Antibody Fv against a putative quinol monooxygenase from Actinomycetes: how mutations changed the predicted interface

An arginine sits where a helix of this target gives way to a loop, and the antibody's heavy chain gathers around it. Close by, the helices also present a lysine, two phenylalanines and a glutamate, so the site mixes greasy surface with both kinds of charge. The target is a putative quinol monooxygenase, and the sequence used may be one domain of it.

Target sequence: MPELAIWATLKVLPGQQEAAEKFFAFSREVLDSEPGTTSFFAVKIDDETYGIFDTFTDEEALKAHIDGPSGKEAVAGRVGTIFVGPPVITNSVVIERGSEGLRS

Starting Fv, VH then VL: VH: QVQLQESGPGLVAPSQSLSITCTVSGFLMFFYVLNWVRQPPGKGLEWLGMIDIEEDASYNSALKSRLSISKDNSKSQVFLKMNSLHTDDTARYYCARLYDASLDYWGQGTTVTVSS VL: DIVLTQSPASLSASVGETVTITCRASGNVEQSLAWYQQKQGKSPQLLVYYASKLADGVPSRFSGSGSGTQYSLKINSLQPDDFGSYYCQHVRPNTITFGGGTKLEIK

A model of the two together, with the target as the first chain:
């Protein structure tokens, strides 16, 4: 079964960049309870926009993440205080992956 | 299955302190902003404050010197403390969850009467 | 801080009528406006969020509209259960603001 992925972009309210980054750091910690989530990347695109890239073992894992404690409902809990609105989400399939992280 | 429940003292004397606990269930409290709102008898809603993921609280500026909000994520509880009570602080006190820039779930509220 | 001014403060109407309640913001709230219904002795209940989206379980005879600083809640074909108080609300990162309320009474 191919590995699945989510691309998500999130708009952040002015002055809330630090809060957004802490939200994503805690979300990563919660992923310890989601064995089907295989990778998590939170990136800053610009001062207003962040990106999330997650990968999953299968469709069941993807659904468990979206419906889980750090998924879409968690973001909705911070709309108005951290985020401007809900994430823009695109589902995808991983066709190529490196076996290790970046060289230091 | 989202529920919020306030528990408070009922009757309190002027100049004393008020402590109210909101216990929540059905969601992971860390990801949500919890709010305290009160309503004096026959009057409108007055926002008191909120608490975020860093346990930093924000308060109604008119009341800030007398308010303290804290939480315990492991117990799913949010706490409101108000010092130096006046009879004007008589109200029904609610906790409410922020979701999609709105308060989608409210507790049933607890009435606090400040009287000699 | 944003100030929300509701009008009217009170309103009498009959079952079957259509009413409109307004909320004016002191600055652009960019569709981030919610409406609540509060029946006597009960907690407030969310009706509308994002200016025009109905909360789950809210009848379609309720509708919200507006943009910028001007927002409205419309109730078509009033039912007996619709009488009570209505509040608008806006949120900022560290503040929630409510309107002063509109009391809707049966005529």
């Amino acid at each position: 079964m191919p590995e699945l992925a989510i691309w998500a972009t999130l708009k952040v309210l002015p002055g809330q960049q630090e809060a957004a980054e802490k939200f994503f750091a805690f979300s990563r910690e919660v992923l310890d309870s989601e064995p089907g989530t295989t990778s998590f990347f939170a990136v800053k695109i610009d001062d207003e926009t962040y990106g999330i890239f997650d990968t999953f073992t299968d469709e069941e894992a993807l659904k468990a993440h979206i419906d889980g404690p750090s998924g879409k409902e968690a973001v909705a809990g911070r709309v108005g205080t951290i985020f401007v609105g809900p994430p823009v989400i695109t589902n995808s399939v991983v066709i190529e992956r490196g076996s290790e992280g970046l060289r230091s | 299955q989202v529920q919020l429940q306030e528990s408070g003292p009922g009757l309190v004397a002027p100049s004393q302190s008020l402590s109210i606990t909101c216990t929540v269930s059905g969601f992971l409290m860390f990801f949500y902003v919890l709010n305290w709102v009160r309503q004096p008898p026959g009057k409108g809603l007055e926002w008191l404050g909120m608490i975020d993921i860093e346990e930093d609280a924000s308060y109604n500026s008119a009341l800030k010197s007398r308010l303290s909000i804290s939480k315990d994520n492991s117990k799913s509880q949010v706490f409101l403390k108000m010092n130096s009570l006046h009879t004007d602080d008589t109200a029904r006190y609610y906790c409410a969850r922020l979701y999609d820039a709105s308060l989608d779930y409210w507790g049933q509220g607890t009435t606090v009467t400040v009287s000699s | 801080d944003i100030v929300l001014t509701q009008s009217p403060a009170s309103l009498s109407a009959s079952v079957g009528e259509t009413v409109t309640i307004t909320c004016r913001a002191s600055g652009n709230v960019e569709q981030s406006l919610a409406w609540y219904q509060q029946k006597q002795g009960k907690s407030p209940q969310l009706l509308v969020y994002y200016a025009s989206k109905l909360a789950d379980g809210v009848p379609s005879r309720f509708s919200g509209s507006g943009s910028g600083t001007q927002y409205s809640l419309k109730i078509n074909s009033l039912q007996p259960d619709d009488f009570g108080s209505y509040y608008c609300q806006h949120v900022r990162p560290n503040t929630i603001t409510f309107g002063g309320g509109t009391k809707l009474e049966i005529k």

Residues are numbered sequentially along each chain, not by an antibody scheme. Every effect on binding described here is a prediction drawn from modelled structures, not a measurement.

In the starting model, the backbones of VH Phe30 and Phe31 hydrogen-bonded to target Arg78, and the Phe31 side chain lay among target Phe23, Phe26, Val30 and Pro69. VH Glu54 paired with target Lys22, and VH Tyr99 hydrogen-bonded to target Glu73. VL made lighter contacts around target Val79 to Thr81. Each mutant below was compared with the parent, the best design up to that point.

The first mutant combined VH Phe31→Ile with VL Ser32→Tyr. Its predicted binding was far stronger, and it became the parent. VH Ile31 touched fewer target residues than Phe31 had, keeping Phe26, Pro69 and the backbone bond to Arg78. VL Ser32 had made no lasting contact, whereas Tyr32 reached Gly80 and Val84 and hydrogen-bonded to the Val84 backbone. Elsewhere, VH Asp52 now paired with target Arg78 and VH Asp56 with Lys22. These opposite-charge pairs may have helped, but the two mutations were not separated.

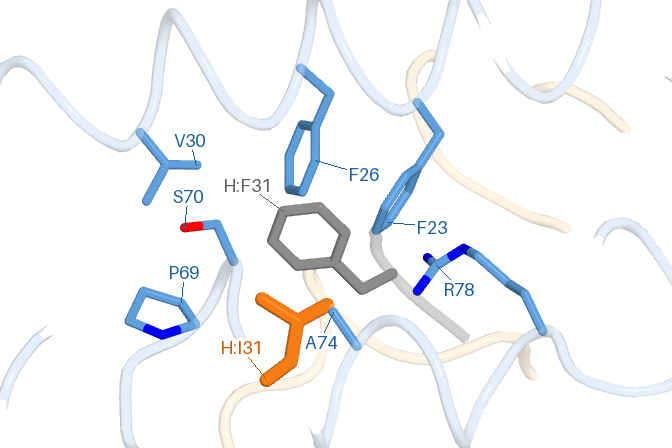
VH Phe31→Ile near target Phe23, Phe26, Val30, Pro69, Ser70, Ala74 and Arg78, with the old side chain gray, the new one orange and the target blue. Each close-up shows one of several predicted models, with close polar atoms joined by dashes; a bond that most other predictions lack is treated as absent in the text.

Next came VL Tyr32→Asn with VL Tyr50→Val. The pair was predicted to be harmless, about level with the parent, which stayed. Asn32 only grazed target Gly80 and lost the bond to Val84, and Val50 no longer held on to Val79 as Tyr50 had. VH Met50 gained a contact with target Thr81. The lost VL contacts were perhaps worth little, since both new side chains are smaller and reach less of the target.

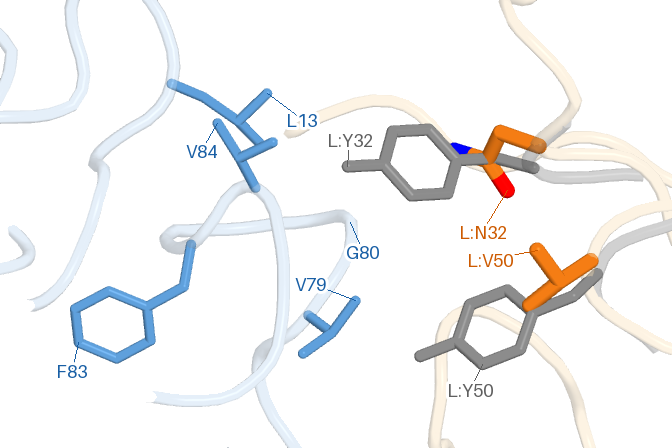
VL Tyr32→Asn and Tyr50→Val near target Leu13, Val79, Gly80, Phe83 and Val84.

VH Phe30→Ile and VH Asp100→Ser were then tried together. This mutant ranked far lower in silico, and the parent was kept. Ile30 stayed against target Phe26 and gained a backbone bond to Arg78, but lost Pro69. Ser100 preserved the backbone-to-backbone bond with Ala76. Further off, VH Glu54 and Asp56 both lost their salt bridges with Lys22, and losing those charge pairs is a plausible reason for the drop. Which mutation disturbed them is unknown.

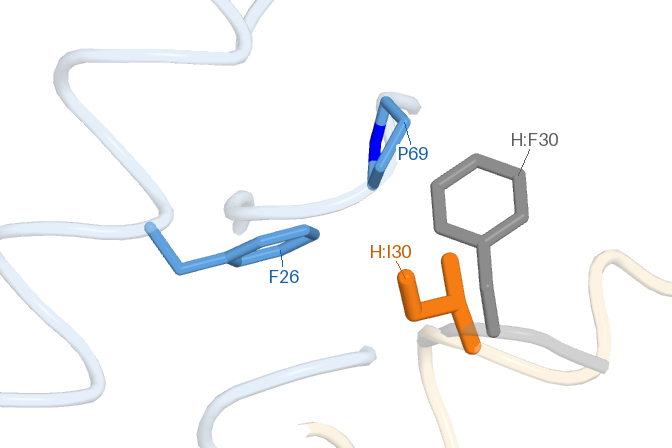
VH Phe30→Ile near target Phe26 and Pro69.

Another mutant carried VH Ile53→Leu and VH Leu98→Arg. It was predicted to diminish binding severely, so the parent stood. In the parent, Ile53 rested on target Lys22 and Phe26, while Leu98 lightly met Gly77 and Thr81. The mutant's placement on the target could not be trusted, so its new contacts cannot be read. Arginine puts a large charge where a greasy side chain had been, a possible cause, though leucine at 53 was never tested alone.

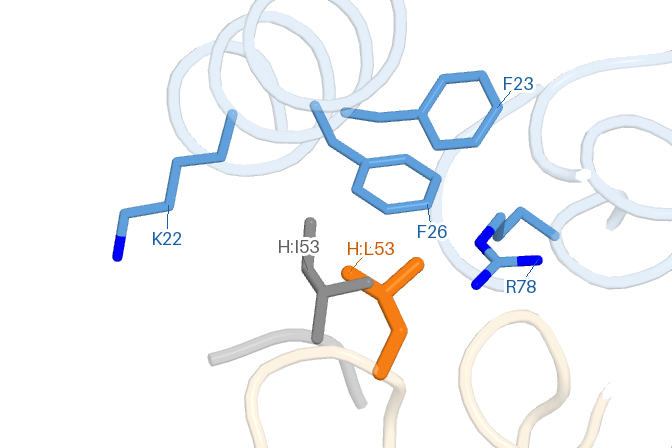
VH Ile53→Leu near target Lys22, Phe23, Phe26 and Arg78.

With VH Ile31→Val and VL Pro93→Ile, predicted binding was essentially unchanged, and the parent remained. Val31 kept the backbone bond to target Arg78 and the contact with Pro69, trading Phe26 for Glu73 and Ala74. VL Ile93 kept Gln16, lost Leu13 and Thr81, and formed a backbone-to-backbone bond with Gly80. Valine and isoleucine are both greasy and similar in size, which probably explains why position 31 tolerated the swap.

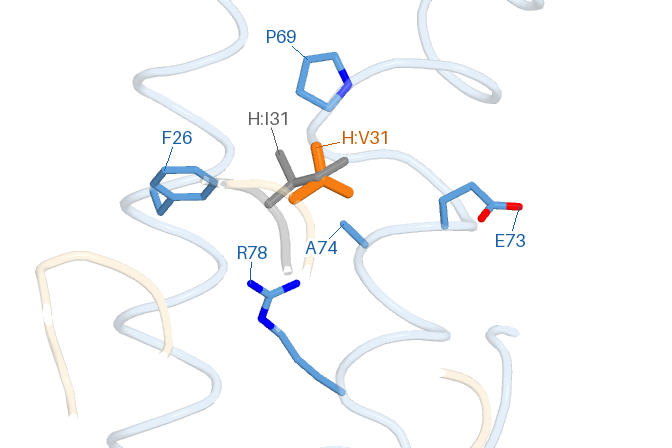
VH Ile31→Val near target Phe26, Pro69, Glu73, Ala74 and Arg78.

VH Ile53→Phe was paired with VH Ala101→Leu. The mutant underperformed the parent by a wide margin in silico and was dropped. Before the change, Ile53 lay on target Lys22 and Phe26, and the small Ala101 sat against Val79. No reliable placement emerged afterwards. The added bulk of leucine at 101 could have been hard to fit, but phenylalanine was also larger than what it replaced, so the pair leaves the blame open.

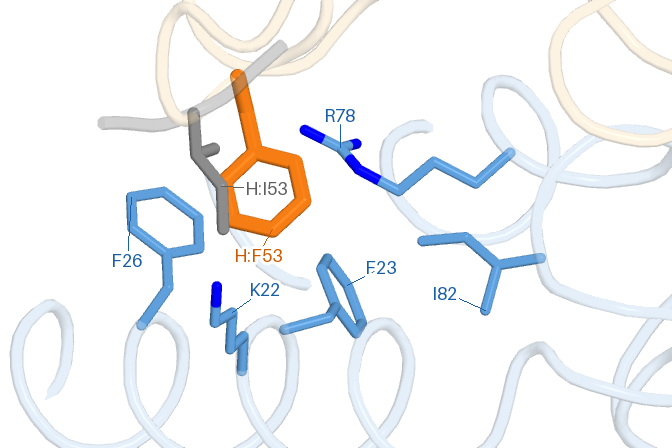
VH Ile53→Phe near target Lys22, Phe23, Phe26, Arg78 and Ile82.

In the following mutant, VH Glu54→Ile was joined by VH Tyr99→Asn. Together they were predicted to be very harmful, and the parent was retained. Glu54 had paired with target Lys22, despite having target Glu29 nearby, and Tyr99 had hydrogen-bonded to Glu73 while touching Ala76. The model gave no dependable view of the replacements. Isoleucine cannot answer the charge of Lys22, which may be part of the problem, but the loss of Tyr99 is just as open to suspicion.

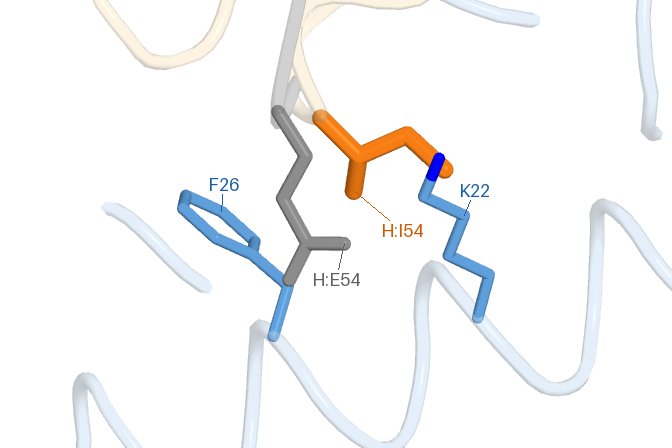
VH Glu54→Ile near target Lys22 and Phe26, with the variant laid onto the earlier design's pose.

VH Tyr32→Asn and VH Ile53→Tyr made up the next mutant. Predicted binding was stronger, and both mutations entered the parent. Asn32 kept a hydrogen bond to target Glu73 and lay against it, while Tyr53 settled on Phe23 and Phe26, giving up Lys22. VH Arg97 gained a salt bridge with Glu73 as VH Tyr99 lost its hydrogen bond there. An aromatic ring at 53 probably suits the two target phenylalanines, though the pair does not isolate its share.

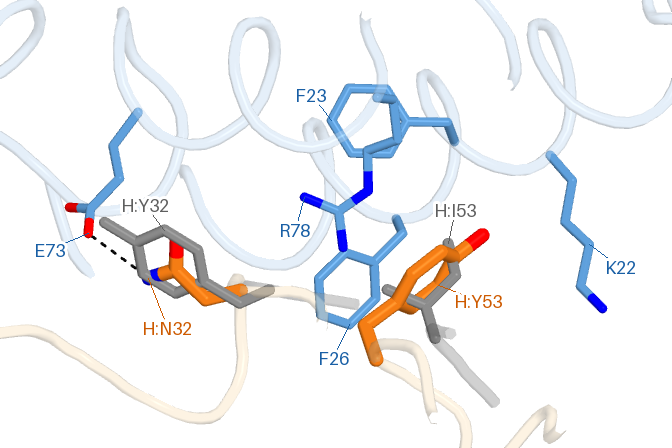
VH Ile53→Tyr and Tyr32→Asn near target Lys22, Phe23, Phe26, Glu73 and Arg78.

VH Asp100→Asn was tested alongside VL Arg92→Tyr. The result was neutral in silico, and the parent did not change. Asn100 kept the backbone-to-backbone bond with target Ala76, and VL Tyr92 skimmed Gly80 and Thr81 just as Arg92 had. The side-chain charge at VH 100 seems to matter little here, since the contact recorded there comes from the backbone.

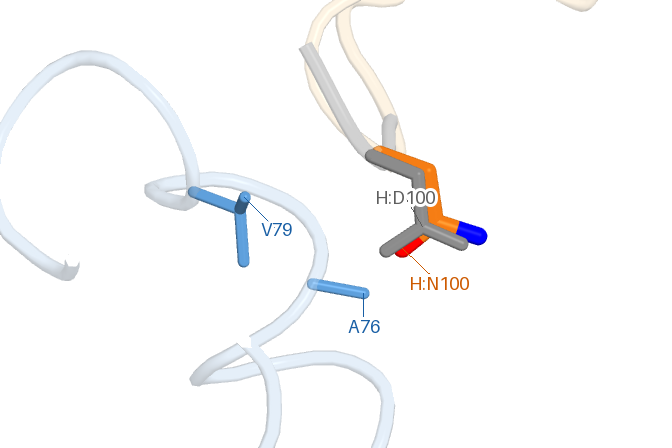
VH Asp100→Asn near target Ala76 and Val79.

One mutant returned VH position 32 to its original residue, Asn32→Tyr, and added VL Pro93→Lys. It ranked far below the parent, which was kept. Asn32 had been bonded to target Glu73, and Pro93 had rested on Gln16 and Thr81. The modelled placement was too uncertain to show what replaced those contacts. Tyr32 had been acceptable when position 53 was isoleucine, so either the larger tyrosine now fits poorly or the new lysine charge is unwelcome; the contacts cannot decide.

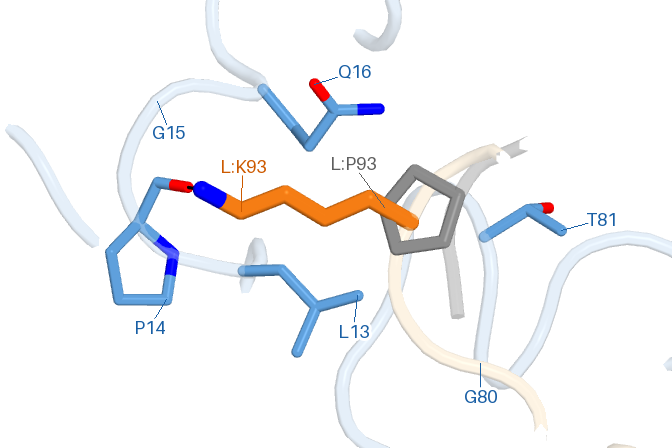
VL Pro93→Lys near target Leu13, Pro14, Gly15, Gln16, Gly80 and Thr81.

VH Glu54→Asp was made alone. This single mutation was predicted to boost binding, and it joined the parent. Glu54 had by now only a fleeting touch on target Lys22, and Asp54 had no lasting contact at all, while VH Ile31 gained Phe23. The contacts do not really explain the gain. Aspartate does keep the negative charge facing a lysine, in a shorter side chain.

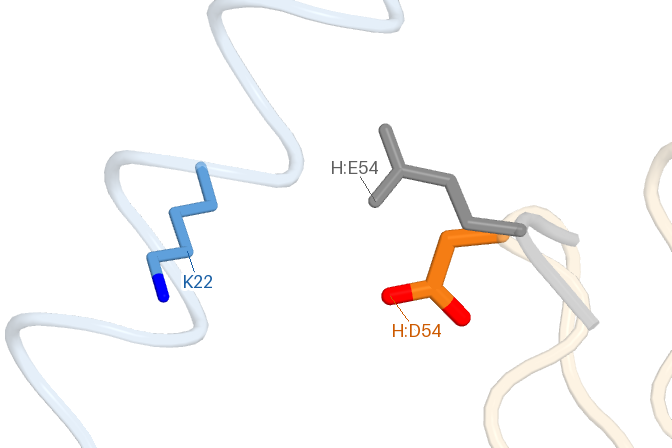
VH Glu54→Asp near target Lys22.

VH Arg97→Val and VL Tyr50→Phe followed as a pair. Predicted binding was weaker, and the parent held its place. Val97 lost the salt bridge with target Glu73, and VH Asn32 and Ile31 also let go of that residue. VL Phe50 stayed on Val79, and VH Asp54 touched Lys22. The missing positive charge opposite Glu73 is the likelier cause, but the pair does not prove it.

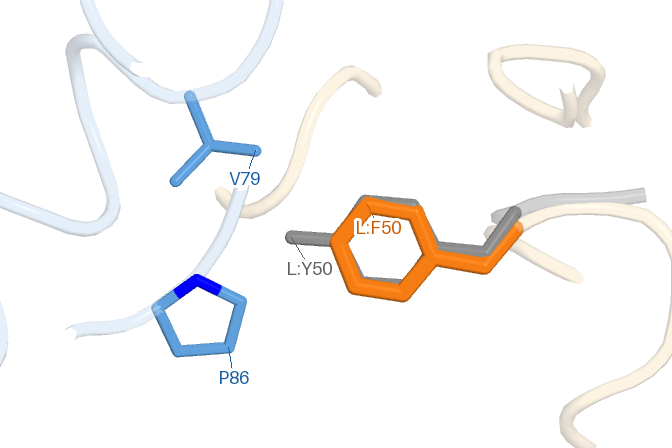
VL Tyr50→Phe near target Val79 and Pro86.

A further mutant held VH Asn32→Phe and VH Asp100→Thr. Both together were predicted to be strongly harmful, so neither was carried forward. Phe32 merely brushed target Glu73, Gly77 and Arg78, and Ile31 lost Phe23, Phe26 and Glu73. Thr100 kept its backbone bond to Ala76, and Tyr99 regained a hydrogen bond to Glu73. Phenylalanine's side chain cannot hydrogen-bond to Glu73 as asparagine's did, which may account for some of the loss.

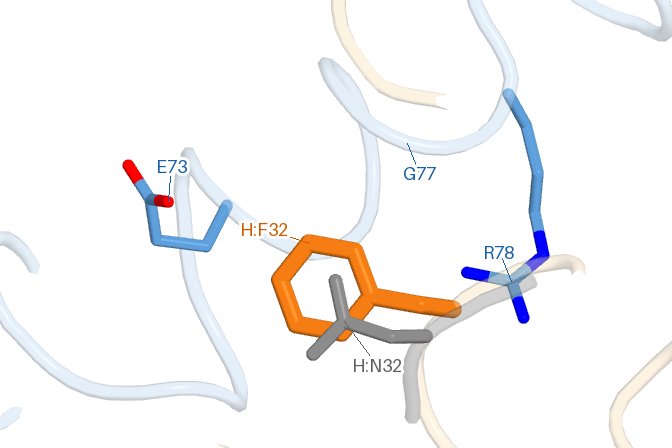
VH Asn32→Phe near target Glu73, Gly77 and Arg78.

VH Tyr53→Phe, a single mutation, removed only a hydroxyl group. It neither outperformed nor underperformed the parent in silico, and the parent stayed. Phe53 remained on target Phe23 and Phe26 and added Lys22, which Asp54 also touched, while Ile31 lost Phe23 and Pro69. The aromatic ring, rather than the hydroxyl, appears to do the work at this position.

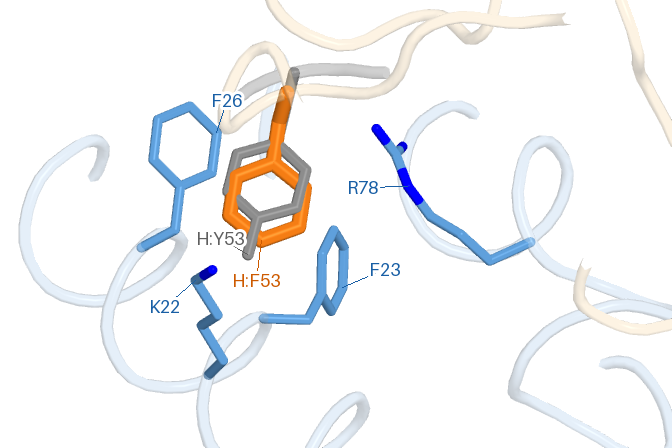
VH Tyr53→Phe near target Lys22, Phe23, Phe26 and Arg78.

VL Arg92→Gln was also tested singly. Predicted binding held level, and the parent was unchanged. Gln92 grazed target Gly80 and Thr81 exactly as Arg92 had. With so slight a contact, the charge of the arginine probably contributes little.

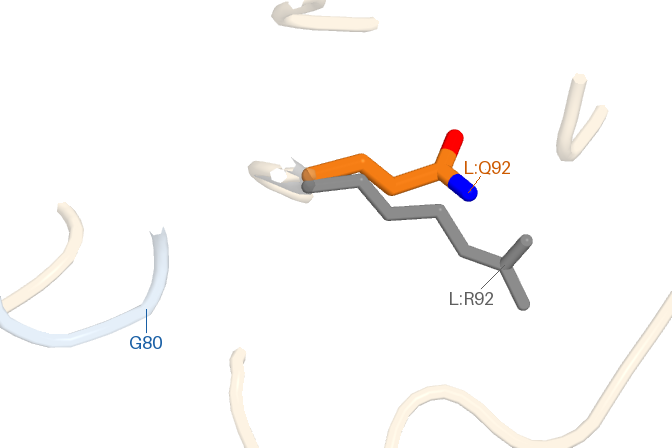
VL Arg92→Gln near target Gly80.

VH Leu98→Glu, again alone, replaced a greasy side chain with an acidic one. It was predicted to diminish binding, and the parent was kept. Glu98 met target Gly77 and Thr81 as faintly as Leu98 had, but VH Ile31 lost Glu73 and VL Val91 lost Gly80. A charge with no partner at this spot is a reasonable suspect.

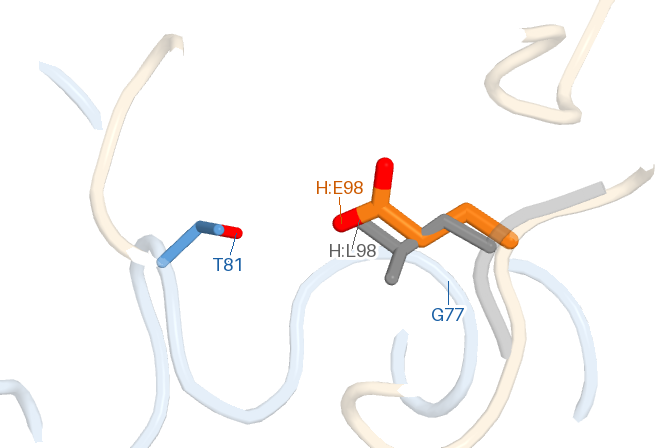
VH Leu98→Glu near target Gly77 and Thr81.

The best design overall was therefore the parent set by VH Glu54→Asp. It carries VH Phe31→Ile, Tyr32→Asn, Ile53→Tyr and Glu54→Asp, plus VL Ser32→Tyr. Its predicted binding is far stronger than that of the start, and its modelled interface is confident.

Final Fv, VH then VL: VH: QVQLQESGPGLVAPSQSLSITCTVSGFLMFINVLNWVRQPPGKGLEWLGMIDYDEDASYNSALKSRLSISKDNSKSQVFLKMNSLHTDDTARYYCARLYDASLDYWGQGTTVTVSS VL: DIVLTQSPASLSASVGETVTITCRASGNVEQYLAWYQQKQGKSPQLLVYYASKLADGVPSRFSGSGSGTQYSLKINSLQPDDFGSYYCQHVRPNTITFGGGTKLEIK

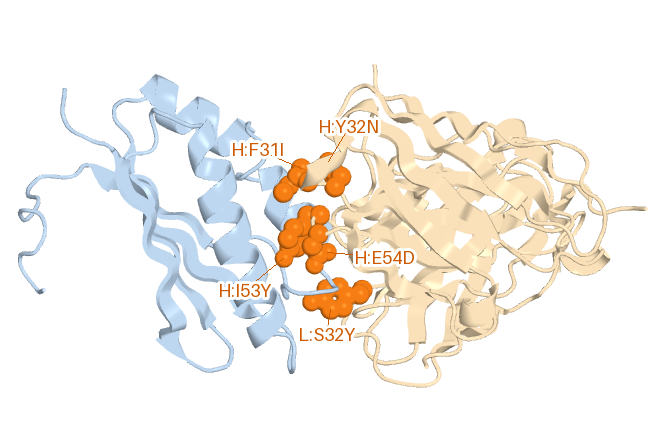
The whole final complex, with the target pale blue, the binder pale orange and the side chains that differ from the start shown as orange spheres.

What the predictions favor for this target is a VH-led interface. At VH 53 they favor an aromatic ring over target Phe23 and Phe26, with tyrosine and phenylalanine equivalent in the final background. At VH 31 a small branched greasy residue serves, while its backbone holds Arg78. VH 32 does best as asparagine beside Glu73; phenylalanine and a return to tyrosine both appeared in failing pairs. Arg97 is worth keeping opposite Glu73, and so are acidic residues near Lys22 and Arg78: aspartate at 54, and Asp52 and Asp56. VH Phe30 and Tyr99 are also best left alone, though each was changed only within a pair.

VH 98 should stay uncharged, and Ala101 should probably stay small. VH 100 works through its backbone and accepted asparagine; serine and threonine there remain unresolved. On VL, position 92 is permissive, and Tyr32 and Tyr50 add contacts whose predicted value looks modest. Pro93 tolerated isoleucine, but lysine is a risk.